The starting design was a 90-residue helical minibinder directed at the transcription factor Pcc1 from Galdieria. All structures and binding outcomes described here were computed, and none was measured.

Target sequence: MESESSTWPCYEEHWVPFASPDLALVALKSIQADPELRPNQVKRILSVQDNSLHVQLYAKDERALRMALQSLQQMIYVVQTAITWFSTDYWKTAA

Starting design: QESERELRELEREMEEFLREFKRRFRERLREERKKKGSGDDDDDEEELEELMLEFLVEFVRFLIRIYRKYRDVISPELFLEIVEKIKKLA

In silico complex, binder last:
Amino acid sequence: MESESSTWPCYEEHWVPFASPDLALVALKSIQADPELRPNQVKRILSVQDNSLHVQLYAKDERALRMALQSLQQMIYVVQTAITWFSTDYWKTAA
Amino acid sequence: QESERELRELEREMEEFLREFKRRFRERLREERKKKGSGDDDDDEEELEELMLEFLVEFVRFLIRIYRKYRDVISPELFLEIVEKIKKLA
């Protein structure tokens, strides 16, 4: 009977662009391997749409939503930084 | 005092990973060069891109795991500064 929005009434979605679908897929595979720390307070759904990582966050309350978003933003920052390092440093100097 | 110990452990884990990661990547790159010989390059860019994506996923997964393990002692910005320093040294 009851829907997801009643259980997790707080919701946000975001699209995070990358230079290619392959790089968005890198972000997906990397972040999905890291399990949600509070699965009874937050539900996180990730997918790739074109060049973007599509993020859907459901949370029990606004605090849980903000904390989950902050954690995700930190992980995305790590992904984007690593991609930059791989394109400029690592690929050319793998010796 | 406890934070300093954890940062040293973080740096040790990072150095260990990067050393092994670079070694494995170099081996795989040599294997790809052997397959193609030295003259035919058409398939090489696709194979090299696939290799790059494979290692990029492994690298990012490691960084996320390490950051999560040590997030109580460092910020994401400081963590990435540490990784960059170790990357240059290794």

The binder's second helix lay across a helical face of the target. Its Leu56, Phe59, Val60, Leu63 and Ile64 covered a largely nonpolar strip including target Val26, Met75, Val78, Val79, Ala82 and Phe86, while its Arg68 formed a salt bridge with target Asp34. The first helix reached target Tyr90 and Trp91, and the third rested against target Tyr77 and Trp85.

## Round 1

Leu53Ile + Leu56Ile underperformed the starting design in silico. Position 53 still touched target Asp22, but Ile56 kept only Phe86 of the leucine's target partners, losing Val26 and Ile83. Branching close to the backbone may have suited this recess poorly.

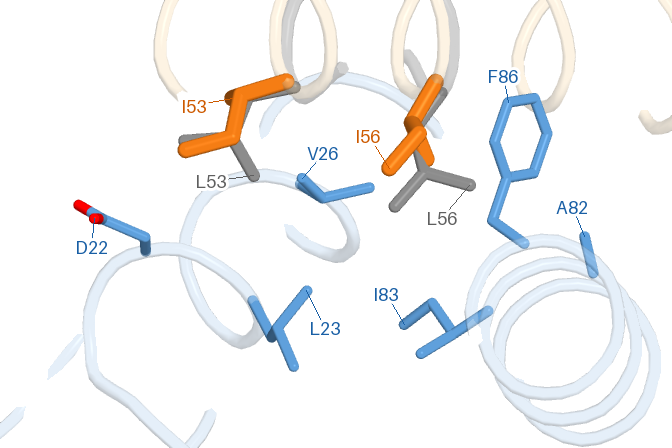
Leu56Ile and Leu53Ile near target Asp22, Val26, Ile83 and Phe86, with old side chains gray, new ones orange and target residues blue. These views use one predicted model apiece and draw its polar contacts as dashes; some don't hold up in repeat predictions, and the text doesn't count them.

## Round 2

Met52Lys + Arg61Lys was favored by the calculation and became the running best. Position 52 moved from target Phe86 and Trp91 to Tyr90. Lys61 stayed against target Ser30 and Ala33 but lacked the arginine's hydrogen bond to the Lys29 backbone. Binder Glu49 no longer lay close to target Asp22, and relief of that repulsion may have helped.

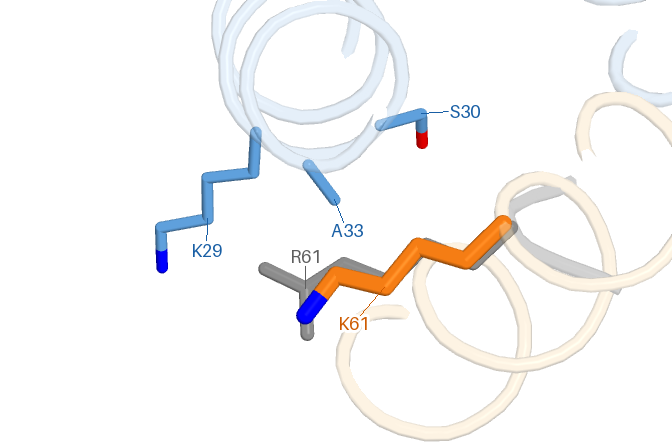
Arg61Lys beside target Lys29, Ser30 and Ala33.

## Round 3

The calculation disfavored Arg26Asn + Glu77Asp. Binder position 26, which had only grazed target Thr93 and Ala94, now grazed Ala94 alone. Asp77 replaced packing against target Tyr77 with a hydrogen bond, and binder Arg68 lost its bond to the target Pro35 backbone. These small shifts offered no clear explanation.

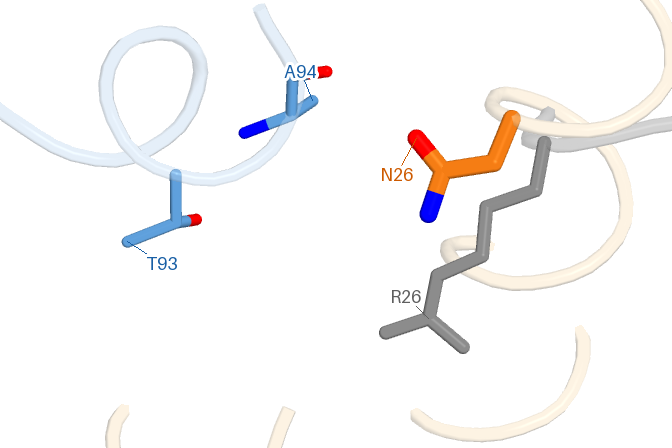
Arg26Asn near target Thr93 and Ala94.

## Round 4

Arg68Lys + Pro76Met outperformed the running best in silico, and both mutations were carried forward. Lys68 preserved the salt bridge to target Asp34, exchanging contacts with Pro35 and Leu37 for packing on Met75 and a hydrogen bond to Ser71. Met76 touched target Gln74 and Val78 as well as the proline's partner, Tyr77. Either closer fit could have accounted for the gain.

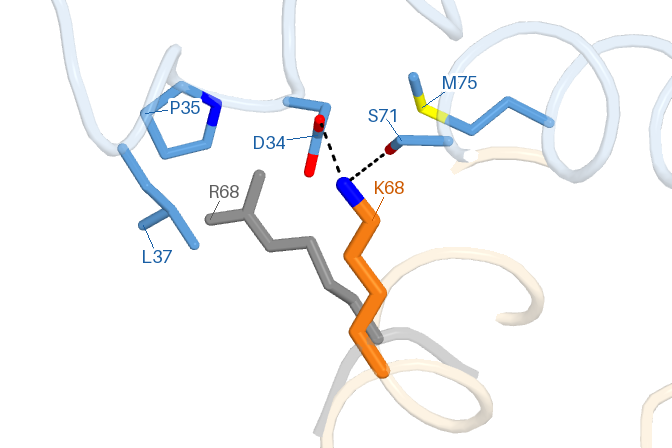
Arg68Lys among target Asp34, Pro35, Leu37, Ser71 and Met75.

## Round 5

Ile64Ala + Lys68Leu was strongly disfavored by the calculation. Alanine made no lasting contact where isoleucine had met target Asp34, Met75 and Val78. Leu68 only brushed target Asp34 and could form neither the salt bridge nor the hydrogen bond to Ser71. Losing nonpolar packing and charge pairing together probably undermined this end of the interface.

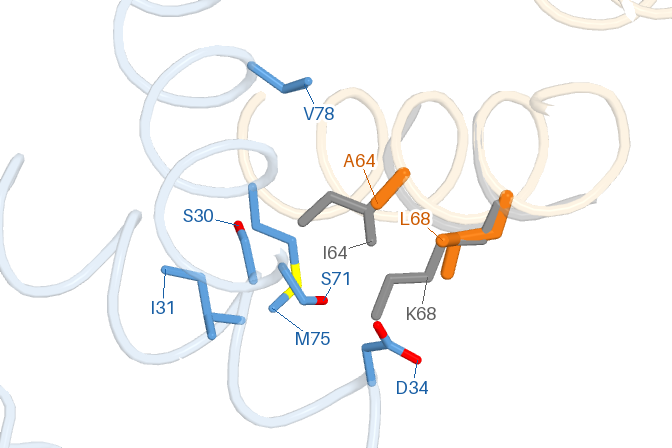
Ile64Ala and Lys68Leu facing target Asp34, Ser71, Met75 and Val78.

## Round 6

Phe21Ile + Val60Ile performed about as well as the running best in silico and was not retained. Ile60 added target Ala82 to the valine's contacts with Ser30 and Val79. Ile21, however, only skimmed target Tyr90 and Trp91, whereas the phenylalanine had packed against Phe86 and Trp91. A gain and a loss may have cancelled.

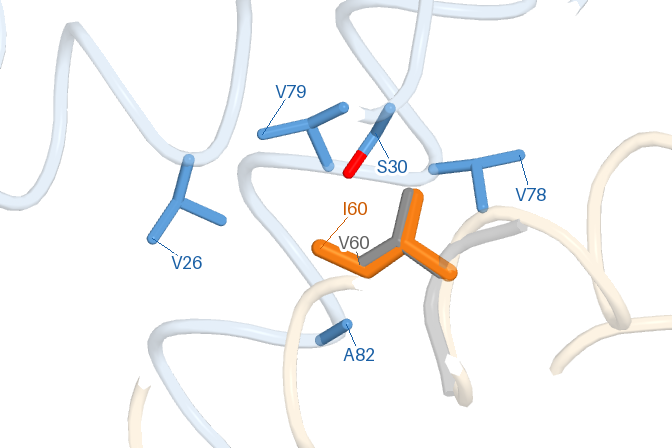
Val60Ile near target Ser30, Val79 and Ala82.

## Round 7

With Phe55Glu + Leu56Val, the design underperformed in silico. Glu55 lost the phenylalanine's marginal contact with target Trp91, and the shorter Val56 kept target Val26 and Phe86 but no longer reached Ala82. Poorer filling of the nonpolar strip, or a new charge beside it, could have been responsible.

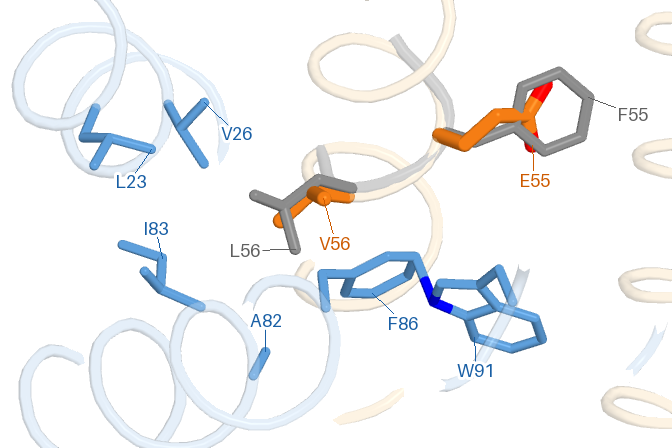
Leu56Val and Phe55Glu near target Val26, Ala82, Phe86 and Trp91.

## Round 8

The calculation was indifferent to Phe59Ile + Glu84Tyr, so the running best stood. Ile59 retained target Phe86 but gave up Ala82 and Trp85, while Tyr84 lay against Trp85 as the glutamate had. Binder Leu80 also gained contact with that tryptophan, perhaps compensating for the missing ring.

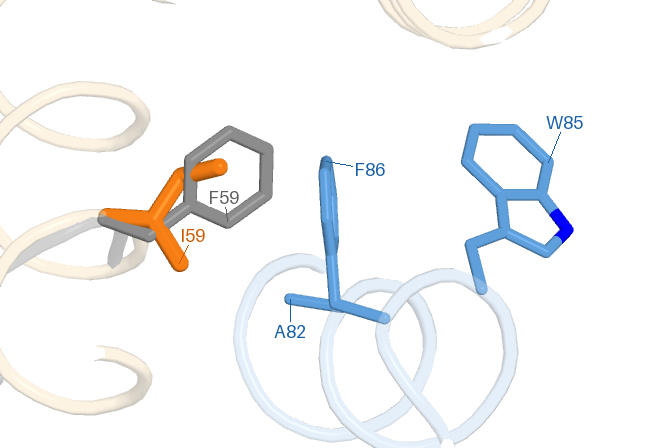
Phe59Ile beside target Ala82, Trp85 and Phe86.

## Round 9

Gln1Ser + Phe25Leu left the computed outcome essentially unchanged and was set aside. Neither residue at the binder's N-terminus engaged the target. Leu25 maintained packing on target Trp91 and added Ala94, suggesting that an aliphatic side chain could serve at this edge.

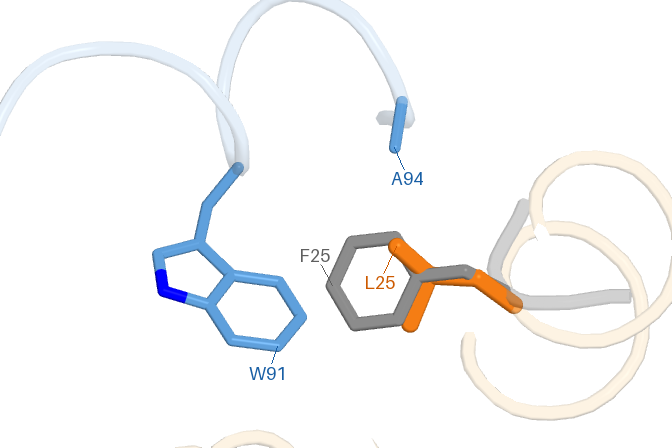
Phe25Leu beside target Trp91 and Ala94.

## Round 10

Phe59Leu + Lys87Met was neither favored nor disfavored, and was not kept. Like isoleucine before it, Leu59 touched only target Phe86. Met87 held on to target Tyr90 but lost the lysine's contact with Trp85. Reduced coverage of that tryptophan again carried no evident net cost.

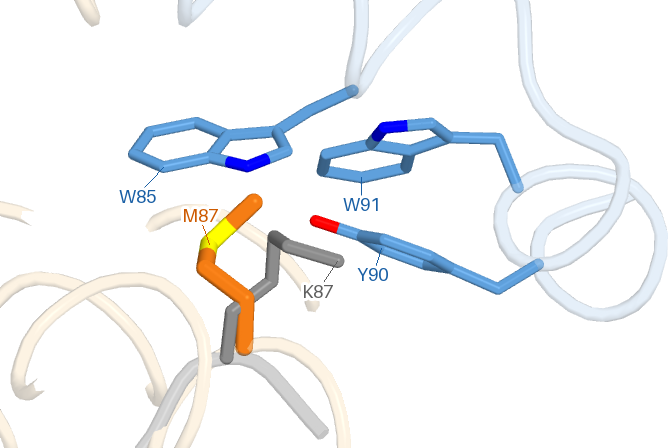
Lys87Met near target Trp85, Tyr90 and Trp91.

## Round 11

Leu56Met + Lys68Arg underperformed the running best in silico. Met56 reached target Leu23 and Ile83 while losing Ala82. Arg68 kept the salt bridge to target Asp34 but lacked the lysine's contacts with Ser71 and Met75. Together with round 4, this suggested that lysine fitted the site better, although both comparisons included a second mutation.

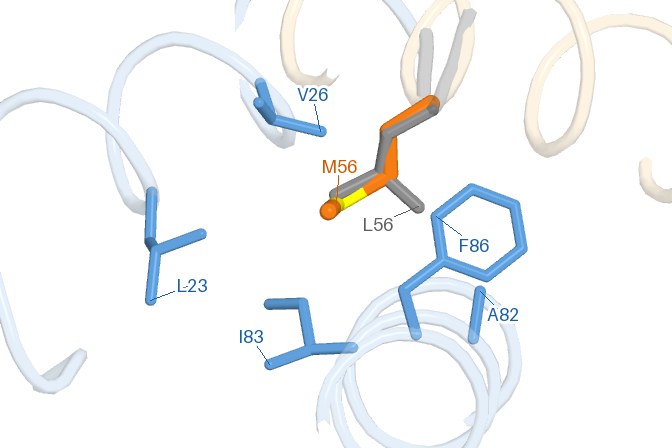
Leu56Met among target Leu23, Val26, Ala82, Ile83 and Phe86.

## Round 12

The calculation heavily disfavored Val60Arg + Ile64Val. The binder could not be placed reliably, so no new contacts could be assigned. Val60 had sat against target Ser30 and Val79, where a long, charged arginine would probably be hard to bury. Shortening Ile64 may also have loosened the packing on target Met75 and Val78.

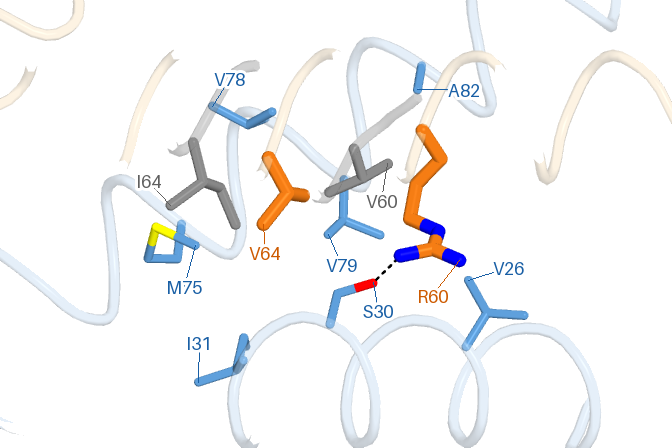
Val60Arg and Ile64Val with target Ser30, Met75, Val78 and Val79.

## Round 13

Arg33Pro + Lys61Arg matched the running best in silico without replacing it. Binder position 33 made no sustained target contact in either form. Arg61 recovered the hydrogen bond to the target Lys29 backbone and still packed on Ser30 and Ala33. That bond brought no visible benefit, hinting that either basic residue would do.

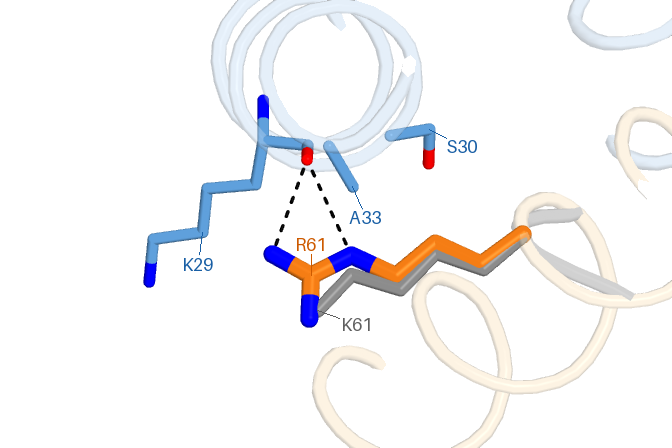
Lys61Arg beside target Lys29, Ser30 and Ala33.

## Round 14

Lys52Phe + Arg71His made little difference to the calculation and was not adopted. Phe52 packed against target Phe86, Ser87 and Trp91, where the lysine had by now only grazed Trp91. Meanwhile, the hydrogen bonds from binder Arg71 and Tyr67 to target Gln74 both disappeared, possibly offsetting the added packing.

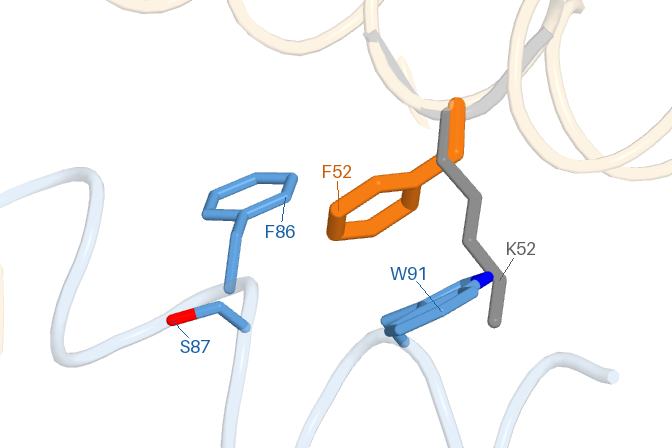
Lys52Phe against target Phe86, Ser87 and Trp91.

## Round 15

Val60Ile + Met76Val outperformed the running best in silico and took its place. Ile60 again extended to target Ala82 while keeping Ser30 and Val79. Val76 touched only target Tyr77, giving up Gln74 and Val78, but binder Leu80 now met Val78. Fuller packing at position 60 would be consistent with round 6, although the mutation was never tested alone.

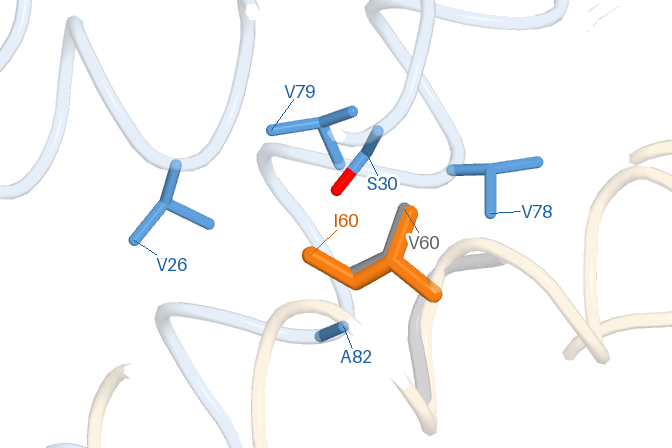
Val60Ile among target Val26, Ser30, Val78, Val79 and Ala82.

## Round 16

Lys52Ala + Leu56Phe was disfavored by the calculation. Ala52 touched target Thr88 in place of a glancing contact with Phe86. Phe56 gained target Ile83 and Trp91 but lost Val26. Binder Phe59 also lost target Ala82 and Trp85, so the larger ring may have displaced its neighbor. A new salt bridge from binder Glu49 to target Lys92 did not make up the difference.

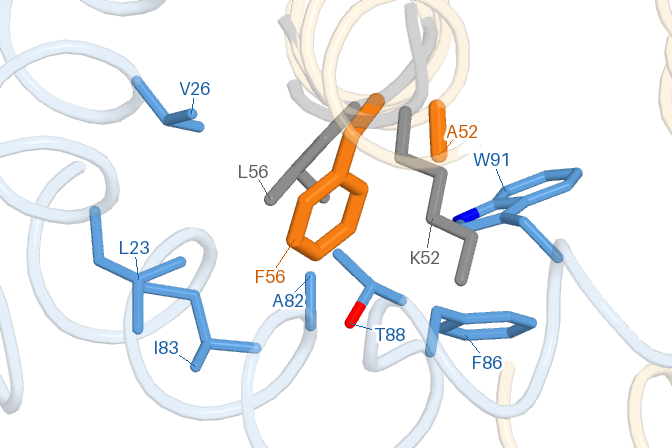
Leu56Phe and Lys52Ala near target Val26, Ile83, Phe86, Thr88 and Trp91.

## The final design and the target's preferences

The best design came from round 15 and carried Met52Lys + Val60Ile + Arg61Lys + Arg68Lys + Pro76Val. It far outperformed the starting design in silico, and its interface was predicted with confidence.

Final design: QESERELRELEREMEEFLREFKRRFRERLREERKKKGSGDDDDDEEELEELKLEFLVEFIKFLIRIYKKYRDVISVELFLEIVEKIKKLA

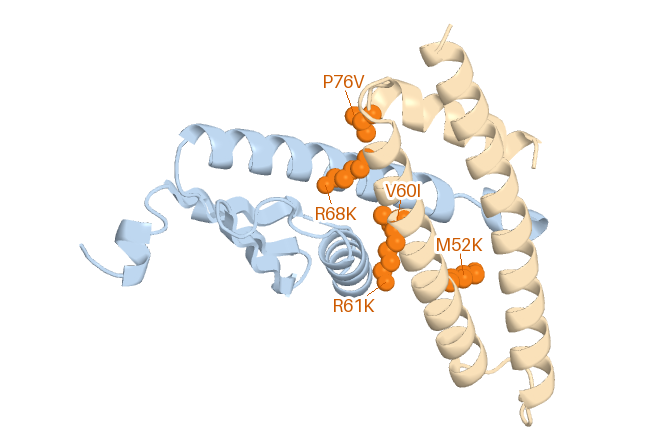
The final complex, with the target pale blue, the binder pale orange and side chains that differ from the start shown as orange spheres.

Because mutations came in pairs, preferences at single positions remained inferences. The predictions favored an interface carried by the binder's second helix, with medium-sized aliphatic side chains along the target's nonpolar strip: Leu56 against target Val26, Ala82 and Phe86, Ile60 against Ser30, Val79 and Ala82, and Ile64 against Met75 and Val78. Beside these, they favored Lys68, which paired with target Asp34 and hydrogen-bonded to Ser71. Binder positions 25, 59, 61 and 87 appeared more tolerant of substitution.

Every design that replaced Leu56 underperformed, whether with isoleucine, valine, methionine or phenylalanine. The largest predicted losses came when Ile64 was shortened alongside either a charge at position 60 or the removal of the charge at position 68, making these the combinations most clearly to avoid.